# Nanobody variants against putative odorant-binding protein 56a

The target was putative odorant-binding protein 56a from Aedini.

Target sequence: MTSIRLLGLIVFAGVLGQCASQISSDDAKKIDDYRKECVELSDVSVESAVKIHSGVEIEDPDWSTKRYVQCFFQKMQFMDENGVMLKDAVVEFFSRIQDESRAKAMVQNCDIQKENPLDTAYAVLVCYQRNKN

Starting nanobody, numbered sequentially: QVQLVESGGGMVQPGGSLRLSCAASGFNFYNYWMSWVRRAPGKGPEWVSVIIGGGDKTSYADSVEGRFTISRDNAKNTLYLQMNSLKPEDTALYYCARAGSLRLRGKPDYWGQGTQVTVSS

Structure prediction before any mutation:
């Protein structure tokens, strides 16, 4: 795993602890490509993107911040096009990084639905970040 | 199916005002940057304005900045263009268009049939 890919995956370390070293090189490349595509679609600031992937909670997130998270969740196949979380897919992905029981618990504890997909995506992200312990 | 339906065009004298509307359906309107594009007689498409999904970031072509205002009402899935201080050169068919970002402002993926604006004495 290259240092560039490791740096690109440090973002999830804020959510799941030491997940960067446990992600395959193929997954790391896909995740980095998705981040770039979602920055373009959302016009999220570099500061906000860094905070999201470092596990730093953003006070009063703007549309770009929430759209970035929604885009990323949809690219990862964690969320469908209607804004519904695909919980089995989330468990499957995070089971490769941490044990399955912890992945299931995180997803169960963060079973959140808001009025729109942007708010759902951001609320779920914050919940996952808070459930790293 | 994505549908964009423009309205509010008409004939107006120079210096007048018009407000265009665009009713959107068939997609999550709130997820998308939206834009206005116009086509003057005998000319190709000209980008006019774009607005972010949340409504708080906008951009305008130099030819209309200060005179036109783009806005959106996400509860009504409706895009607007307020056109003030209209000039004869604003005469065109105006299209509502779905755009991805500022970088994609010249390449919309969906647009409507357009609404005619004619500015003449």
């Amino acid at each position: 795993m290259t240092s560039i890919r490791l740096l690109g995956l440090i973002v999830f370390a804020g959510v799941l602890g030491q997940c960067a070293s446990q992600i395959s090189s193929d997954d790391a490349k896909k995740i980095d490509d998705y981040r770039k595509e979602c920055v373009e679609l959302s016009d999220v600031s570099v500061e906000s993107a860094v905070k999201i992937h470092s596990g730093v909670e953003i006070e009063d997130p703007d549309w770009s911040t929430k759209r970035y998270v929604q885009c990323f969740f949809q690219k990862m196949q964690f969320m469908d096009e209607n804004g519904v979380m695909l919980k089995d897919a989330v468990v499957e992905f995070f089971s490769r990084i941490q044990d399955e029981s912890r992945a299931k618990a995180m997803v169960q504890n963060c079973d959140i639905q808001k009025e729109n997909p942007l708010d759902t995506a951001y609320a779920v992200l914050v919940c996952y970040q808070r459930n790293k312990n | 199916q994505v549908q964009l339906v423009e309205s509010g065009g008409g004939m107006v004298q120079p210096g007048g005002s018009l407000r265009l509307s665009c009713a959107a359906s068939g997609f999550n309107f709130y997820n998308y940057w939206m834009s206005w594009v116009r086509r003057a007689p005998g000319k190709g498409p000209e980008w006019v304005s774009v607005i972010i999904g949340g409504g708080d970031k906008t951009s305008y072509a130099d030819s209309v900045e200060g005179r036109f205002t783009i806005s959106r009402d996400n509860a009504k899935n409706t895009l607007y263009l307020q056109m003030n201080s209209l000039k004869p050169e604003d005469t065109a068919l105006y299209y509502c268009a779905r755009a991805g970002s500022l970088r994609l402002r010249g390449k919309p993926d969906y647009w409507g049939q357009g609404t005619q604006v004619t500015v003449s004495s």

All structures and effects on binding were computed predictions, and none was measured.

## 1. Y30I and R103N

Binder Y30, in CDR1, made a backbone hydrogen bond to target W63 and lay against W63 and L118. Binder R103, in CDR3, contacted target E40. With Y30I and R103N, predicted affinity worsened greatly. The variant could not be placed reliably, so neither mutation could be singled out, and the starting design was kept.

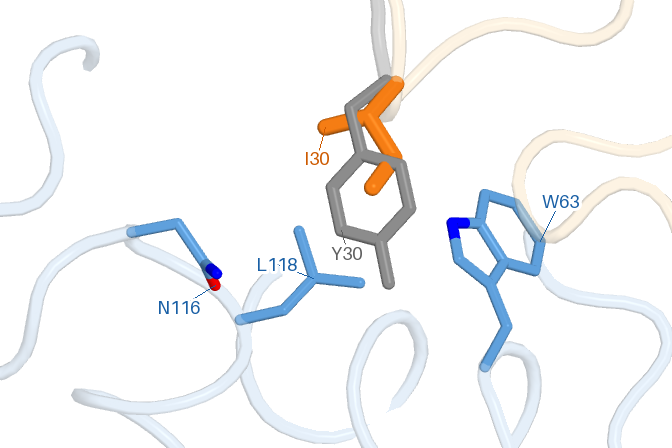
Y30I on the earlier pose, with the old side chain gray, the new one orange, and target W63, N116 and L118 blue. Throughout, dashed lines are the polar contacts of just the one model drawn; the text goes by what most predictions agree on, which may be fewer bonds.

## 2. N31M and I52H

Binder N31 contacted target R67 and made a backbone hydrogen bond to it, while I52, in CDR2, rested on target W63. Relative to the start, N31M with I52H was predicted to bind better, and both were carried forward. M31 kept the bond and reached target P117 and L118, H52 stayed against W63, and binder K57 gained a hydrogen bond to the backbone of target D43. The added nonpolar contact or the new bond may have helped.

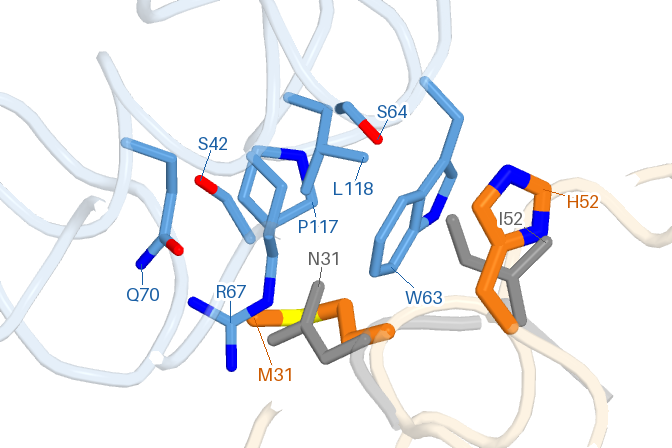
N31M and I52H with target W63, R67, P117 and L118.

## 3. M31W and H52V

These mutations replaced the methionine lying against target P117 and L118 and the histidine beside target W63. Under this variant, the modelled interaction was strongly disfavoured. No dependable binding arrangement emerged. Tryptophan may have been too bulky, although H52V could also have been responsible.

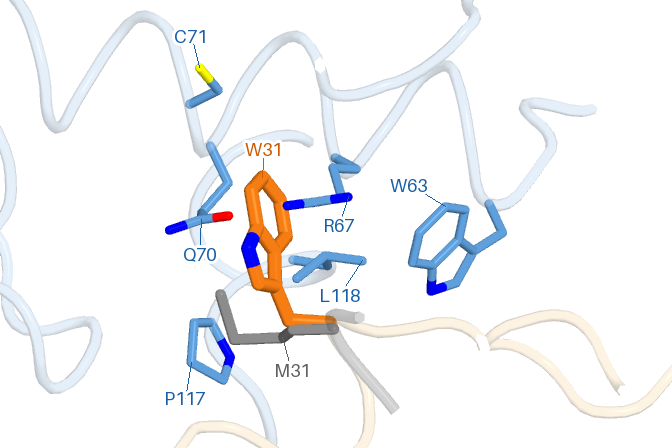
M31W with target R67, Q70, P117 and L118.

## 4. M31F and R103P

Binder M31, next to target P117 and L118, became phenylalanine, and R103, next to target E40, became proline. Predicted binding was down from the best design so far. F31 retained the methionine's contacts and also pressed against target R67 and Q70, whereas P103 made no stable contact. Losing a positive side chain near acidic E40 plausibly outweighed the extra packing.

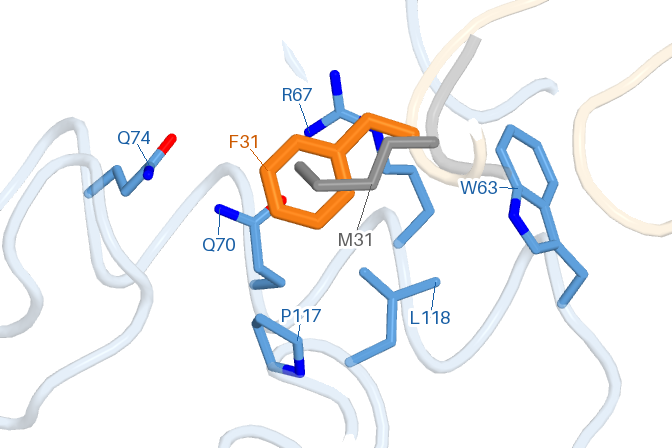
M31F with target R67, Q70, P117 and L118.

## 5. Y32G and R103L

Binder Y32 only grazed target W63, and R103 contacted target E40. Evaluation of Y32G with R103L suggested much poorer predicted binding. The complex was too uncertain to interpret. Leucine could not complement the glutamate's charge, and glycine may have loosened CDR1.

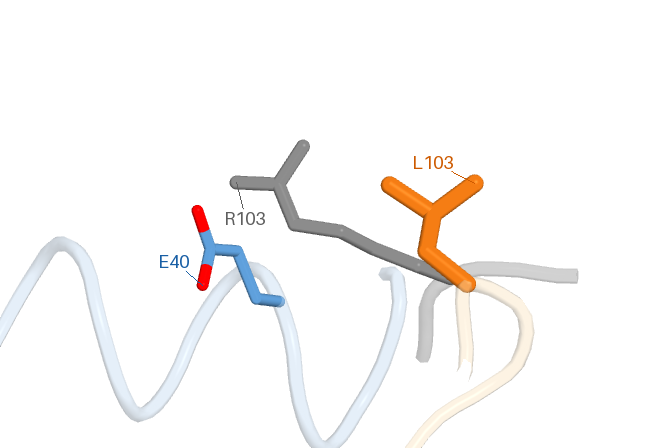
R103L with target E40.

## 6. G54L and R103N

Leucine replaced binder G54, at the edge of target W63, and asparagine replaced R103, beside target E40. Computed affinity fell sharply. The binder had no reliable placement. Every design lacking R103 had now fared worse, which implicated the arginine, although it was never changed alone.

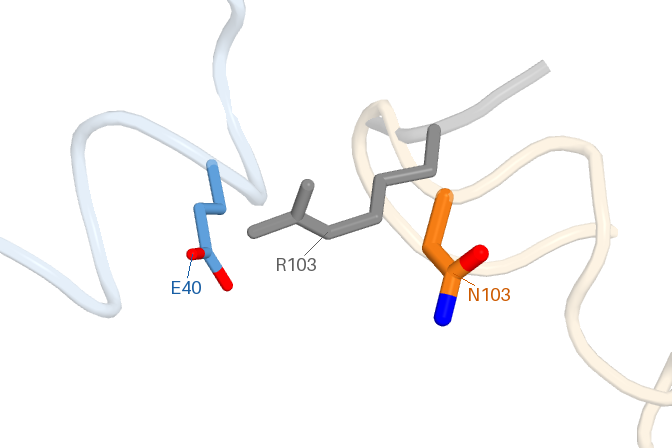
R103N on the earlier pose, with target E40.

## 7. Y32H and L102F

Binder Y32 lightly touched target W63, and L102 lay against target L41. Relative to the best design so far, Y32H with L102F was expected to bind about equally well, and the pair was not retained. H32 still grazed W63, while F102 had no persistent contact. The L41 contact thus appeared dispensable in this background.

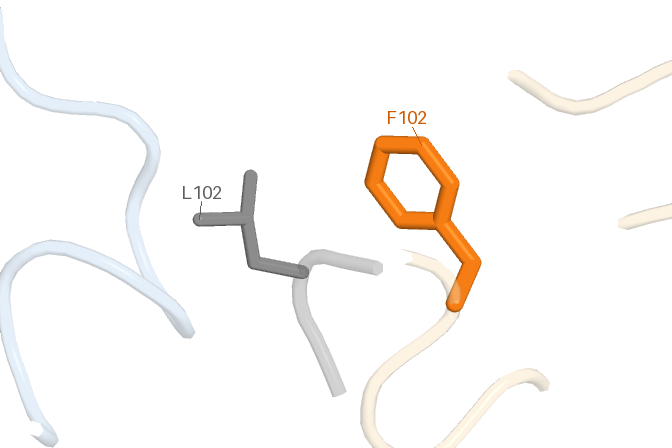
L102F, with the earlier binder laid onto the new pose.

## 8. M31K and W33L

Binder M31 contacted target P117 and L118, while W33 hydrogen-bonded to the backbone of target L41 and rested on D43. Under M31K and W33L, the predicted interaction was heavily disfavoured. No trustworthy complex was obtained. Lysine may have been repelled by target R67, but its effect could not be separated from that of W33L.

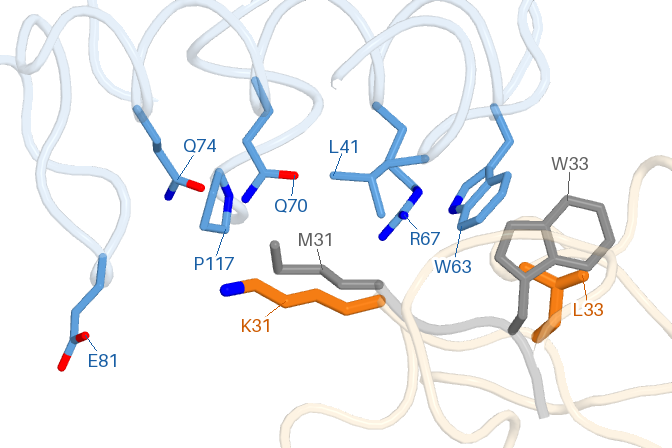
M31K and W33L with target L41, W63, R67 and P117.

## 9. Y30I and M31S

In the best design so far, Y30 lay against target N116 and L118, and M31 against target P117 and L118. With Y30I and M31S, predicted binding was up, and both were carried forward. The backbone hydrogen bonds to target W63 and R67 persisted. I30 touched N116, and S31 contacted R67 and hydrogen-bonded to target Q70, suggesting that a small hydroxyl suited this polar patch. The acceptance of Y30I here pointed toward R103N as the liability in design 1.

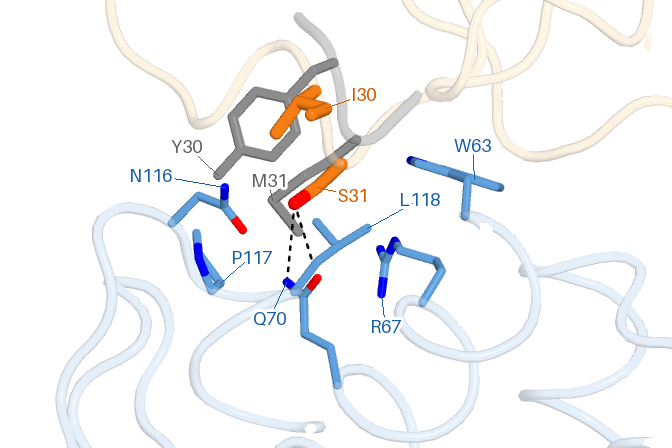
Y30I and M31S with target W63, R67, Q70 and N116.

## 10. S31F and G54D

Binder S31 bonded to target R67 and Q70, and G54 skimmed target W63. Modelling S31F with G54D suggested much poorer binding. F31 reached target P117 and L118 but gave up the Q70 hydrogen bond, and D54 met W63. Binder N28 lost contact with P117, and the salt bridges from binder K57 and R103 to target D43 and E40 disappeared. The larger side chains may have displaced the binder.

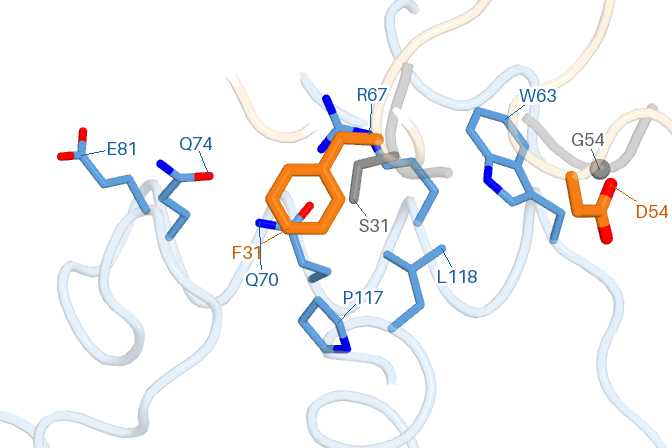
S31F and G54D with target W63, R67, Q70 and P117.

## 11. W33G

Binder W33 hydrogen-bonded to the backbone of target L41 and contacted target D43 and W63. With W33G alone, predicted affinity improved, and the mutation was carried forward. G33 scarcely reached W63, and binder R103 lost its salt bridge to target E40. However, binder H52 now lay against D43 and hydrogen-bonded to both D43 and target S64. Removing the indole probably made room for the histidine to reach these polar partners.

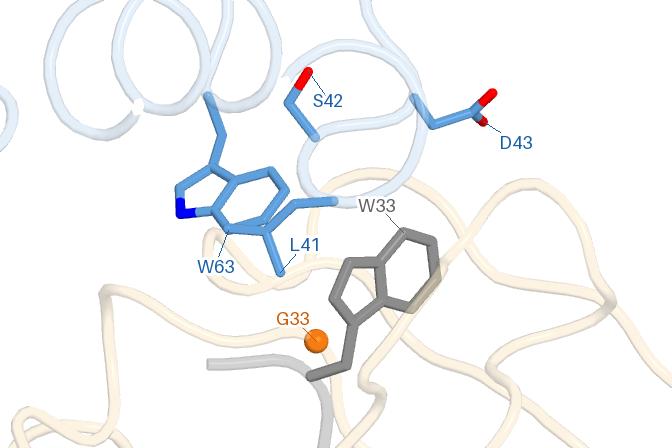
W33G with target L41, S42, D43 and W63.

## 12. I30E and H52G

Binder I30 made a backbone hydrogen bond to target W63, and H52 engaged target D43, W63 and S64. Under I30E and H52G, the computed interaction was strongly disfavoured. E30 kept its bond and touched target L118, but G52 made no lasting contact. Binder K57 gained a hydrogen bond to the D43 backbone, and binder D56 no longer sat near the like-charged target D62. These gains apparently could not offset losing the histidine, placing a charge beside leucine, or both.

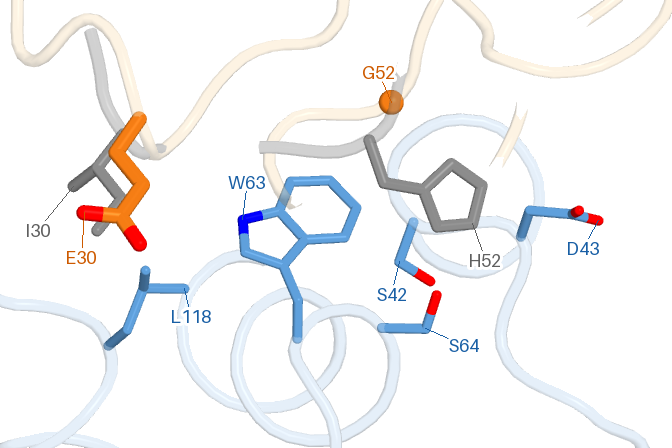
I30E and H52G with target D43, W63, S64 and L118.

## 13. G53A and S101R

Binder G53 brushed target W63, and S101 hydrogen-bonded to target E40. With G53A and S101R, predicted binding dropped steeply. No reliable structure was available to explain the loss, although crowding at either small residue was possible.

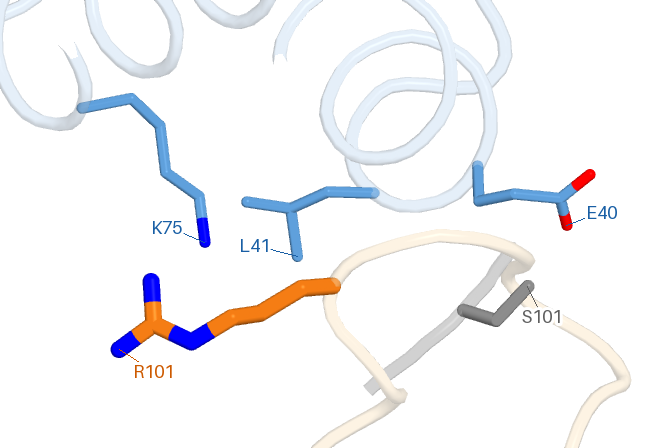
S101R on the earlier pose, with target E40, L41 and K75.

## 14. I30Y

Binder I30, with its backbone hydrogen bond to target W63, reverted to tyrosine. Modelling I30Y suggested poorer binding than in the best design so far. Y30 kept the bond and added packing against target W63, N116 and L118, but binder K57 lost its salt bridge to target D43. Accommodating the ring may have shifted the binder at that pair's expense.

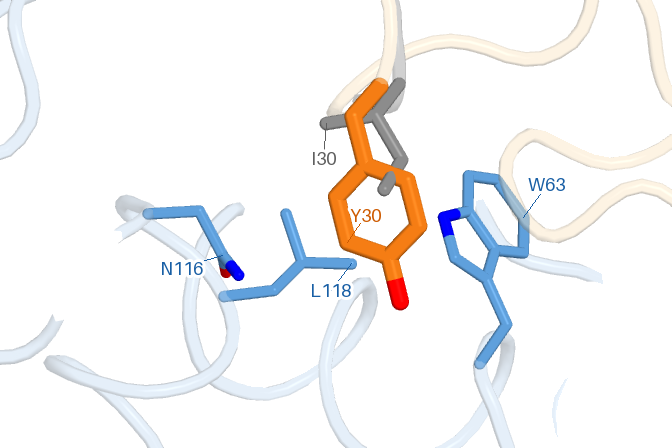
I30Y with target W63, N116 and L118.

## 15. G33S

Binder G33, in marginal contact with target W63, became serine. Predicted affinity worsened. S33 touched W63 just as lightly, but the salt bridge from binder K57 to target D43 was lost, as were the hydrogen bonds from binder S101 and L102 to target E40. Even a small side chain here seemed to disturb the neighbouring loops.

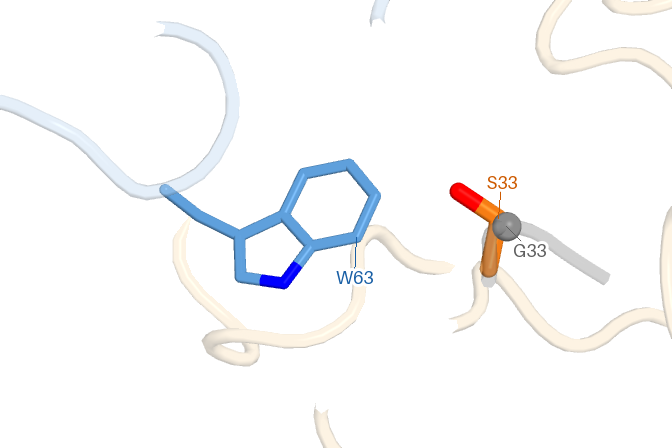
G33S with target W63.

## Overall best design and target preferences

Design 11 ranked best, carrying Y30I, N31S, W33G and I52H. It was predicted to bind far better than the start, with moderate confidence in its interface.

Final sequence: QVQLVESGGGMVQPGGSLRLSCAASGFNFISYGMSWVRRAPGKGPEWVSVIHGGGDKTSYADSVEGRFTISRDNAKNTLYLQMNSLKPEDTALYYCARAGSLRLRGKPDYWGQGTQVTVSS

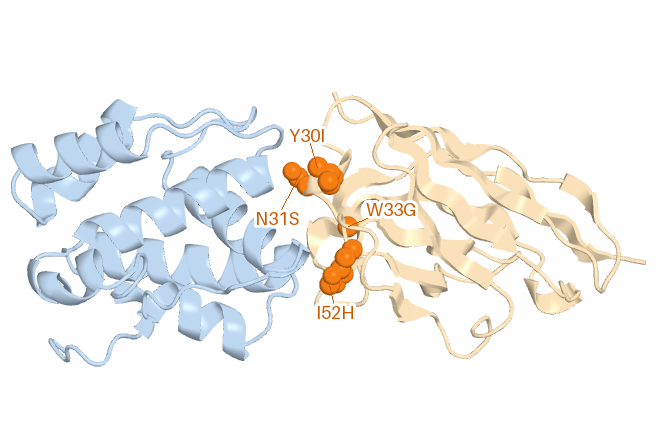
The final complex, with the target pale blue, the binder pale orange and the side chains differing from the start as orange spheres.

The predictions favoured polar and positive binder residues around target E40 and D43. H52 hydrogen-bonded to D43 and target S64, K57 and R103 formed salt bridges with D43, and S101 and the L102 backbone bonded to E40. In CDR1, they favoured isoleucine over tyrosine at 30 and glycine over tryptophan or serine at 33, each supported by a single mutation. Binder positions 30 and 31 supplied backbone hydrogen bonds to target W63 and R67, with serine at 31 also reaching target Q70.

Designs that replaced R103 or H52, put an aromatic residue or lysine at 31, or enlarged G53, G54 or S101 were disfavoured, although all of these were paired mutations. Overall, the predictions favoured preserving the polar network over adding bulky side chains for more contact.